The target is a DUF3630 domain-containing protein from Pseudoalteromonas.

Target sequence: MKFNHIYQDVIVNEVKLKRAGSEFQVFVTFQTQSETLHVVLNGVREIDNISDLLEAKQLWLEYSESDQAEYGKFTLGISHESYTEICFDSLG

Starting nanobody: QVQLVESGGGMVQPGGSLRLSCAASGFTLSDSSMHWVRRAPGKGPEWVSTILRGTSATSYADSVEGRFTISRDNAKNTLYLQMNSLKPEDTALYYCAKKDEDSGRPGLSYWGQGTQVTVSS

Co-folded model of the target and the binder:
Amino acid sequence: MKFNHIYQDVIVNEVKLKRAGSEFQVFVTFQTQSETLHVVLNGVREIDNISDLLEAKQLWLEYSESDQAEYGKFTLGISHESYTEICFDSLG
Amino acid sequence: QVQLVESGGGMVQPGGSLRLSCAASGFTLSDSSMHWVRRAPGKGPEWVSTILRGTSATSYADSVEGRFTISRDNAKNTLYLQMNSLKPEDTALYYCAKKDEDSGRPGLSYWGQGTQVTVSS
């Protein structure tokens, strides 16, 4: 999955959650017009927005260089009719 | 000290155009992903558009794609929303908003006061 790139017209086929202590791993399988991608988000602390992944129409990945990022340095942006996001520590 | 101030709203006929501005202070605009969100009377917030930091890749809600363009002028530290082919359904209070990049807290933490756009015949 490319950084600072917006995947358009996606279909999210599967979202799987696994607890890892006080955090979660989130496994996402989604299709674009040309490919299927499998992404693992490690160190997810806030899961209230996980259901928005299943309805996503656009996905994008951002990385912050900040050493002070409390919720992790990675953000998965999610949009459809609304905007939401998932913050995490690393890609699997 | 983050401050966002929207302007450029007004009354316009269907098919008309407006350009909204969002003057940012207290941070460098290009270091943050920026968003436009609107709130129609009696409705909750509706996301409109996003411009990513770095590459300036853009994303739009289906209802505005092809009609609206998000952009920024880094020299003026100002975000823009060019709105063309306006429809009565675009009538709303328009806000610019951003995430708290320092904490990484999910969601949009900083908002302006909004600028009103009214589209009526």
């Amino acid at each position: 999955m490319k950084f600072n790139h917006i995947y358009q017209d996606v279909i999210v086929n599967e979202v799987k959650l696994k607890r890892a202590g006080s955090e979660f791993q989130v496994f996402v399988t989604f299709q674009t017009q040309s490919e299927t991608l499998h992404v693992v988000l490690n160190g997810v602390r806030e899961i209230d927005n996980i259901s928005d992944l299943l309805e996503a129409k656009q996905l994008w990945l951002e990385y912050s260089e900040s050493d002070q990022a409390e919720y992790g340095k990675f953000t998965l942006g999610i949009s459809h009719e609304s905007y939401t996001e998932i913050c995490f520590d690393s890609l699997g | 000290q983050v401050q966002l101030v929207e302007s450029g709203g007004g009354m316009v006929q269907p098919g008309g155009s407006l350009r909204l501005s969002c003057a940012a202070s207290g941070f460098t605009l290009s270091d943050s992903s920026m968003h436009w969100v609107r709130r129609a009377p009696g409705k909750g917030p509706e996301w409109v558009s996003t411009i990513l930091r770095g590459t300036s890749a853009t994303s739009y809600a289906d209802s505005v794609e092809g009609r609206f363009t998000i952009s920024r002028d880094n020299a003026k530290n100002t975000l823009y929303l060019q709105m063309n082919s306006l429809k009565p359904e675009d009538t709303a209070l328009y806000y610019c908003a951003k995430k708290d990049e320092d904490s990484g807290r999910p969601g949009l933490s900083y908002w302006g006061q909004g600028t009103q756009v009214t589209v009526s015949s």

All structures and outcomes here are computed predictions, not measurements, and real binding may differ.

What does S103R, in the binder's CDR3, do to the starting design?

Prediction: Predicted affinity is about the same. The backbone of S103 hydrogen-bonds to the backbone of target E70, whereas arginine only grazes target Q68, E70 and Y71. Binder K99 gains a hydrogen bond to target T75, but there is no net benefit, and the starting sequence remains the working design.

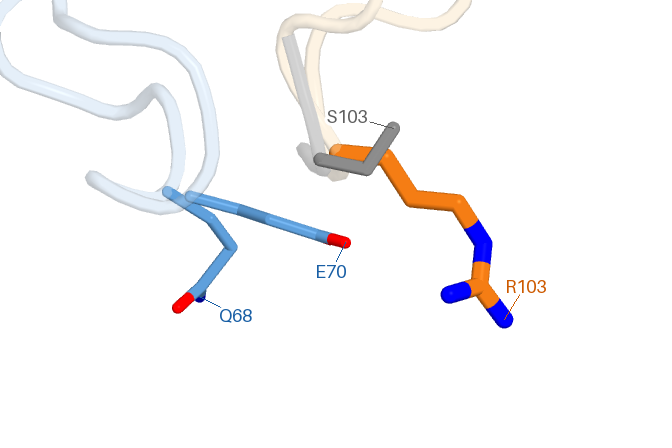
S103R beside target Q68 and E70, with the old side chain gray, the new one orange and target residues blue. Throughout, dashed lines are the polar contacts of just the one model drawn; the text counts only contacts that most of the models share.

How does an aromatic ring at the same position, S103W, compare?

Prediction: This variant is predicted to bind about as well, and is not kept. The tryptophan has no reliable placement, so it is unclear whether the backbone bond to target E70 survives.

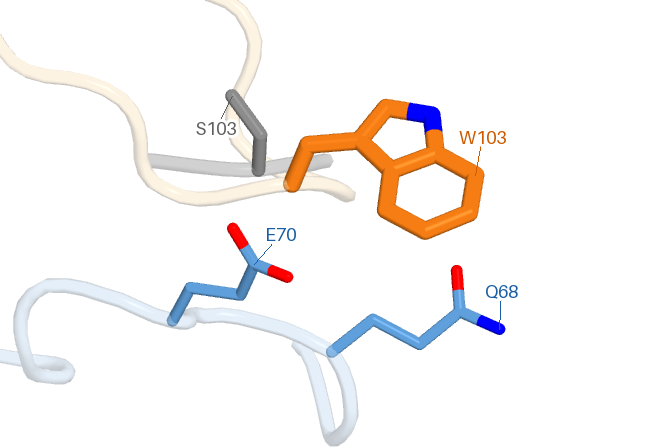
S103W with target Q68 and E70.

What about the smaller change S103T?

Prediction: It comes out level in the prediction. Threonine adds a methyl group and retains the bond to target E70, which uses only backbone atoms. Serine stays.

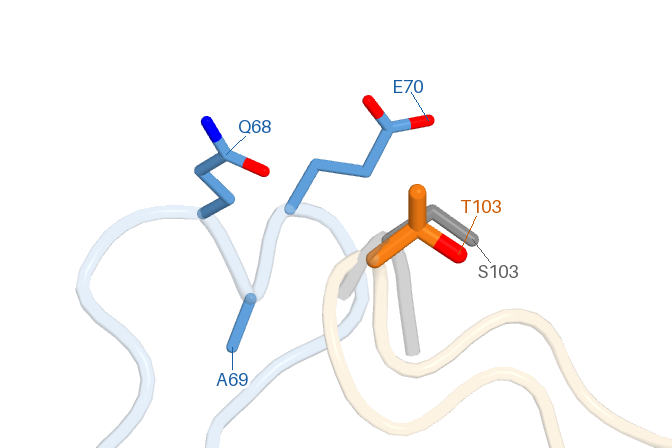
S103T with target Q68, A69 and E70.

What follows from L108F, further along CDR3?

Prediction: Expected affinity is essentially unchanged. Phenylalanine rests against target Y83 as leucine does, suggesting that either hydrophobic side chain suits this ring. Binder S59 gains contacts with target W60 and S79, and binder E65 forms a salt bridge to target K57. Meanwhile, binder H35 and D62 stop packing against target Y83 and K57, respectively. The mutation is not retained.

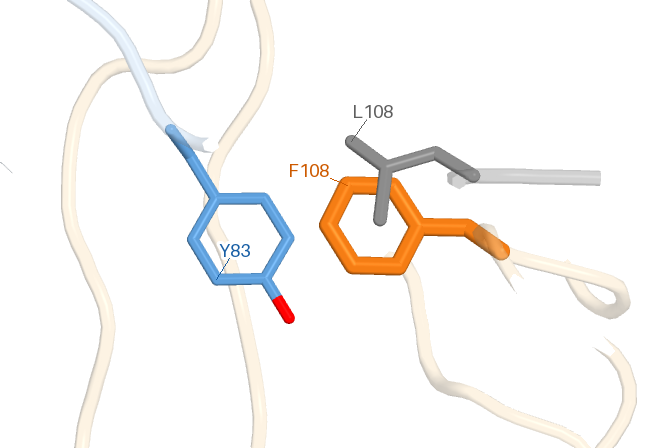
L108F with target Y83.

How do the CDR3 mutations R105E and L108R fare together?

Prediction: The variant is expected to be a weaker binder and is dropped. Binder R105 and L108 lie against target Y71 and Y83, respectively, and neither replacement can be positioned with confidence. Reversing one charge and adding another may disturb packing on these rings, though neither mutation can be blamed alone.

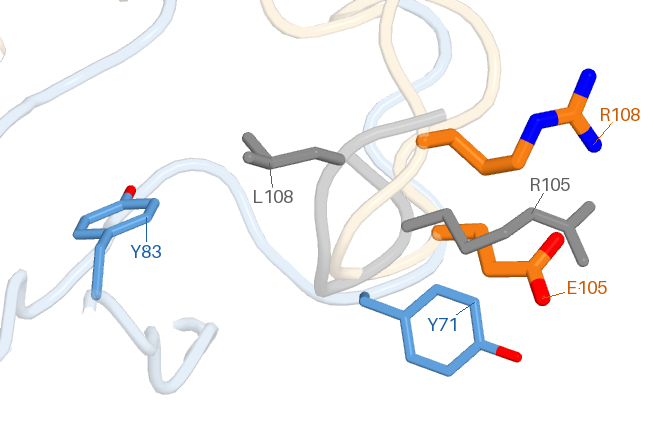
R105E and L108R with target Y71 and Y83.

What happens when R53T in CDR2 is paired with G107L in CDR3?

Prediction: The pair comes out behind in the prediction and is set aside. In the working design, R53 forms a salt bridge with target E62, and the G107 backbone hydrogen-bonds to target E85. Where the new residues sit is uncertain. Threonine lacks the positive charge, and leucine restricts the backbone more than glycine, so either could contribute.

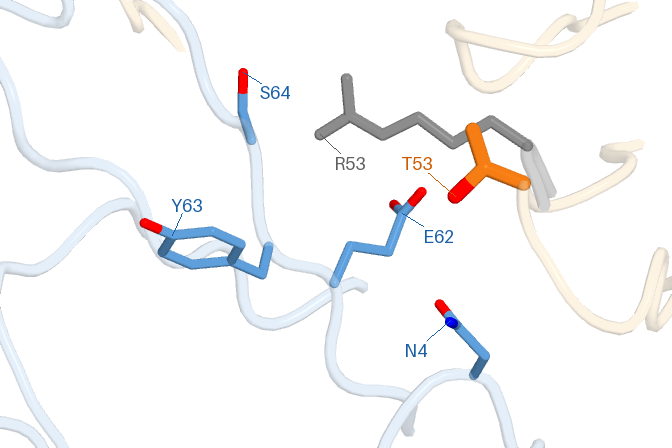
R53T with target N4, E62, Y63 and S64.

What is the effect of a hydrophobic side chain in CDR3, through S103L?

Prediction: Predicted affinity hardly moves, so serine remains. Leucine's placement is unresolved, leaving the backbone bond to target E70 in doubt. The contacts do not explain the even result.

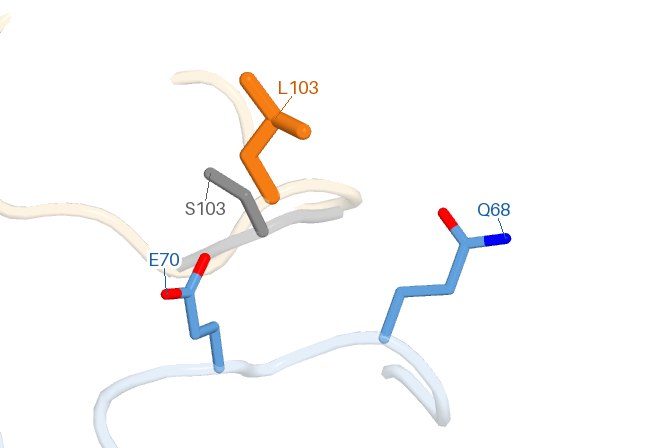
S103L with target Q68 and E70.

How does the binder respond to G54Y in CDR2 together with K99R in CDR3?

Prediction: It is predicted to bind better, and this variant becomes the working design. G54 has no steady target contact, and tyrosine only brushes target N4. At binder position 99, lysine's packing and salt bridge with target E85 give way to arginine's packing and hydrogen bond with target T75. The backbone of binder T58 also gains a hydrogen bond to target Q8. Arginine's longer reach and multiple hydrogen-bond donors may help, but the two mutations are not tested separately.

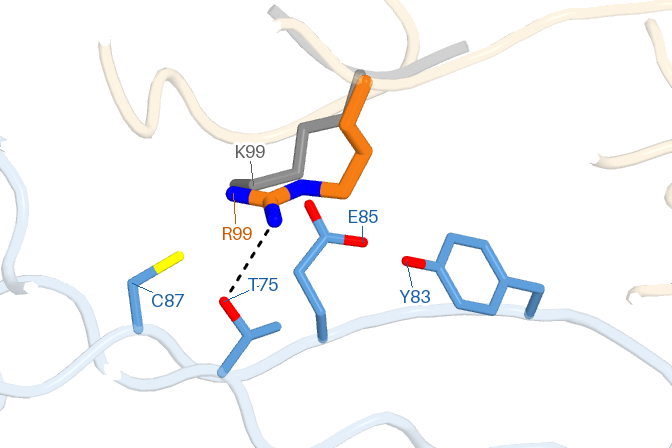
K99R with target T75, Y83, E85 and C87.

What does S59M in CDR2 do to this working design?

Prediction: Predicted affinity is far lower, and the mutation is discarded. Serine makes light contact with target I6, Q58, W60 and S79, while methionine finds no dependable position. A small residue with so many neighbours may have little room to grow.

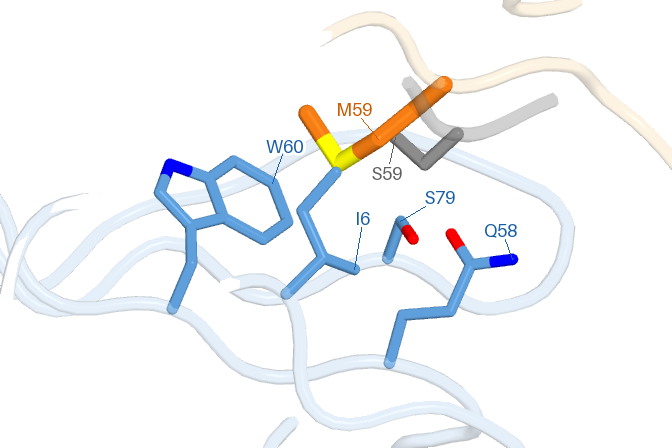
S59M with target I6, Q58, W60 and S79.

And a branched side chain there, S59L?

Prediction: This variant is predicted to bind worse than the working design. Serine's glancing contacts give way to an uncertain arrangement. Both leucine and methionine add bulk and remove a hydroxyl, so size or polarity could be the issue. S59 stays.

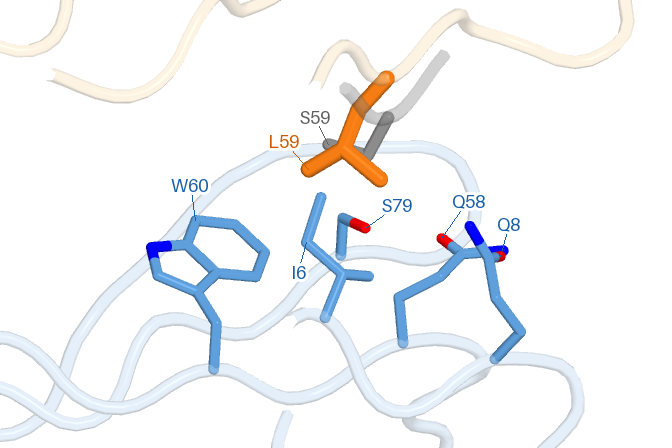
S59L with target I6, Q8, Q58, W60 and S79.

How does L52Y in CDR2 fare?

Prediction: It comes out behind in the prediction and is not kept. Leucine nestles against target N4, I6 and W60, but tyrosine cannot be placed reliably. Its large, rigid ring may fit this partly hydrophobic patch poorly.

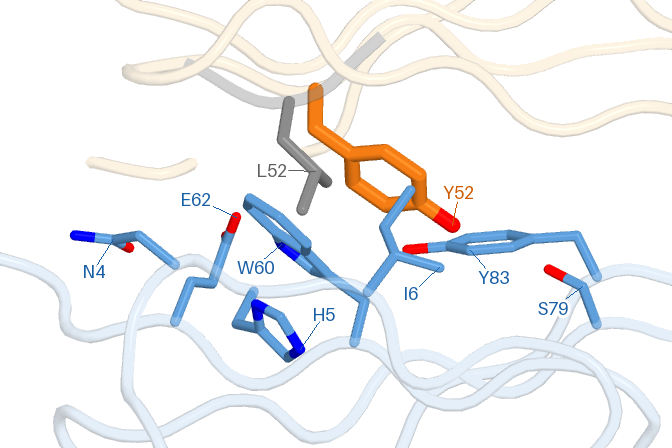
L52Y with nearby target residues, including N4, I6 and W60.

What does S103T do now that the binder carries Y54 and R99?

Prediction: Predicted affinity is higher, and T103 joins the working design. The backbone bond to target E70 persists, and binder S59 gains packing against target Q58. The local contacts do not explain the gain. The same mutation is neutral in the starting design, so its effect may depend on the surrounding sequence.

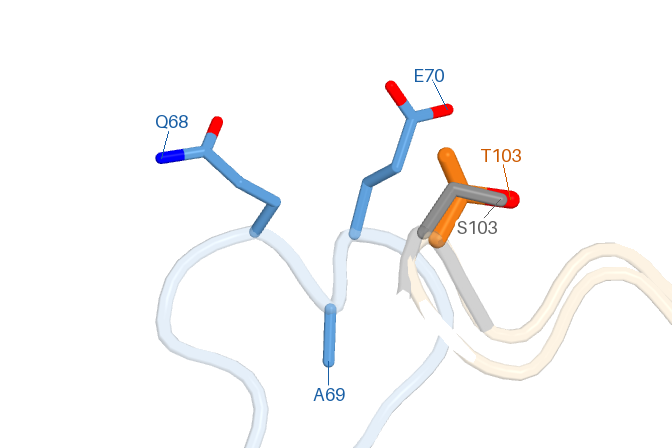
S103T with target Q68, A69 and E70.

What comes of adding a negative charge to CDR2 with A57D?

Prediction: The variant is expected to be a much stronger binder and is carried forward. Alanine simply packs against target I6. Aspartate preserves that packing and adds hydrogen bonds to target H5 and the I6 backbone, probably because its short carboxylate side chain reaches donors in this loop. Binder L52 also gains packing with target H5, and binder R99 forms a salt bridge with target E85.

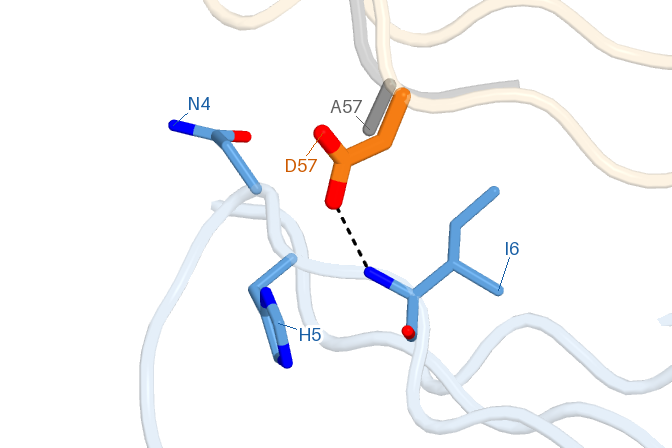
A57D with target N4, H5 and I6.

What happens with R99M in CDR3?

Prediction: It falls far behind in the prediction, so arginine stays. Methionine still lies against target T75 but loses arginine's packing and salt bridge with target E85. The bridge from binder E65 to target K57 also disappears. A nonpolar chain seems a poor substitute for a positive, hydrogen-bonding group beside this acidic residue.

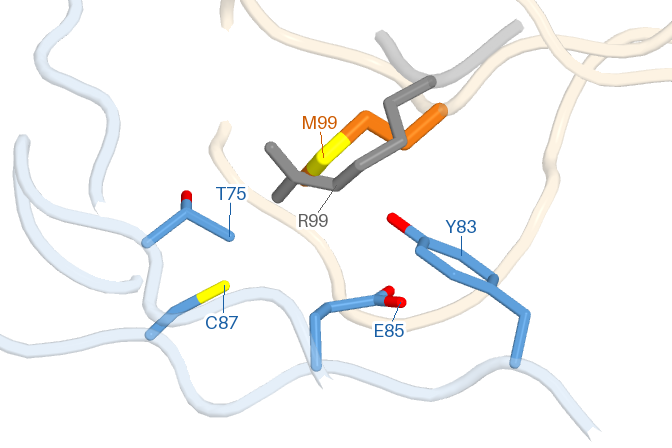
R99M with target T75, Y83, E85 and C87.

How does T58L in CDR2 compare?

Prediction: Predicted affinity is lower, and threonine is retained. Both residues make the same backbone hydrogen bond to target Q8, so the contacts leave the decline unexplained.

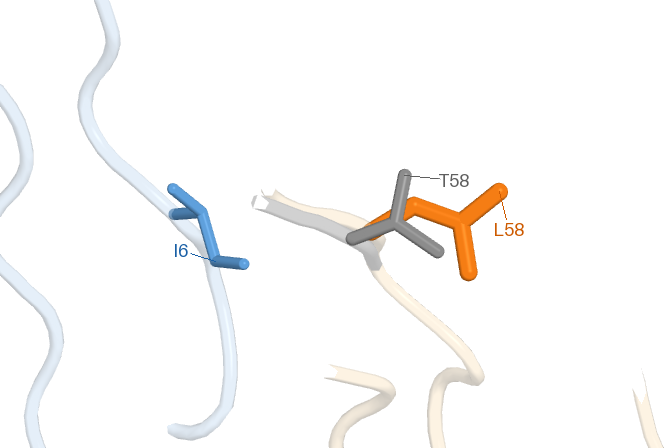
T58L with target I6.

What do L52Q and D57I do together in CDR2?

Prediction: The variant is expected to be a much weaker binder and is dropped. Binder L52 packs against target N4, H5, I6 and W60, and binder D57 hydrogen-bonds to target H5 and I6. Neither replacement settles into a clear position. Glutamine brings polarity to a packing site, while isoleucine's side chain cannot hydrogen-bond. Either or both may account for the loss.

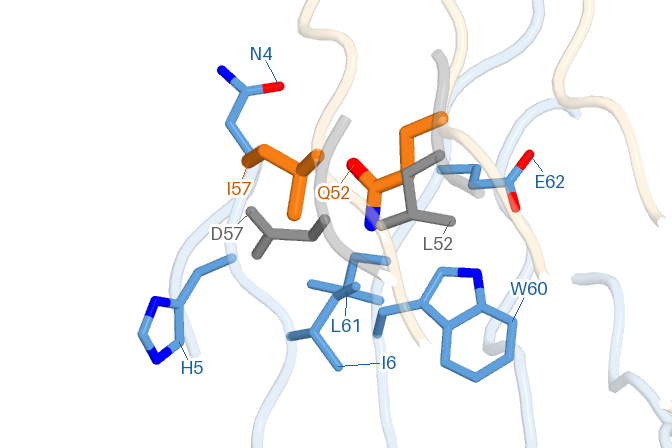
L52Q and D57I with target residues including N4, H5, I6 and W60.

What about shortening the binder's leucine with L52V?

Prediction: This variant comes out ahead in the prediction and becomes the working design. Valine keeps the packing with target N4, I6 and W60 but not H5. Binder R53 trades its salt bridge with target E62 for packing, and binder S59 gains a hydrogen bond to target S79 while losing packing with target I6. Binder R99 loses its salt bridge to target E85, so that bridge does not appear essential. A smaller hydrophobic residue may let its neighbours settle more favorably.

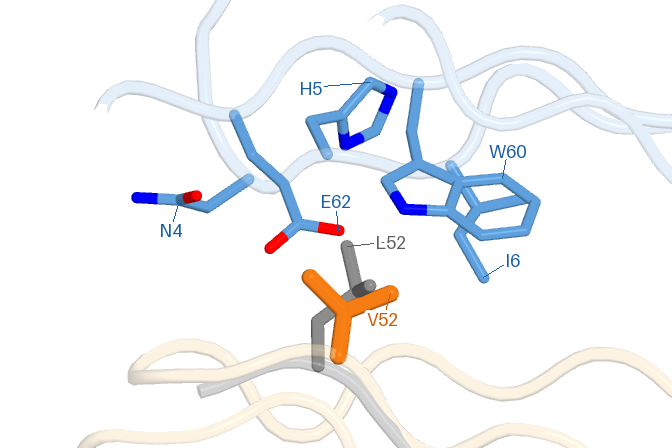
L52V with target N4, H5, I6, W60 and E62.

The best design overall carries L52V, G54Y, A57D, K99R and S103T, and is predicted to bind far better than the starting nanobody, with a confidently modelled interface.

Final sequence: QVQLVESGGGMVQPGGSLRLSCAASGFTLSDSSMHWVRRAPGKGPEWVSTIVRYTSDTSYADSVEGRFTISRDNAKNTLYLQMNSLKPEDTALYYCAKRDEDTGRPGLSYWGQGTQVTVSS

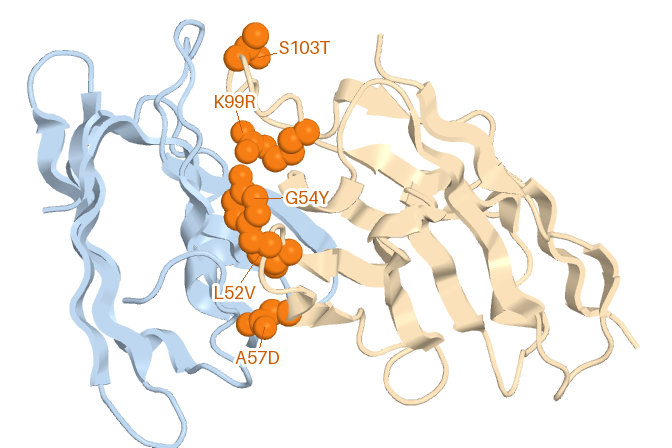
The whole final complex, with the target pale blue, the binder pale orange and side chains that differ from the start as orange spheres.

Against this target, the predictions favor compact CDR2 side chains facing the target's N4 to I6 loop and W60. Binder position 52 suits an aliphatic residue, with valine ahead of leucine and tyrosine behind. Position 57 suits aspartate, which hydrogen-bonds to that loop, and position 59 suits a small, polar serine.

In CDR3, they favor arginine at 99, against target T75 and E85. Binder R105 and P106 cover target Y71, while H35 in CDR1 and framework W47 cover target Y83. Binder position 103 bonds through its backbone and tolerates varied side chains in the starting design, with threonine preferred once Y54 and R99 are present.

The changes to avoid are larger hydrophobic residues at binder positions 58 and 59, tyrosine at 52 and methionine at 99. The predictions also disfavor R105E with L108R, R53T with G107L, and L52Q with D57I, though those warnings apply only to the pairs.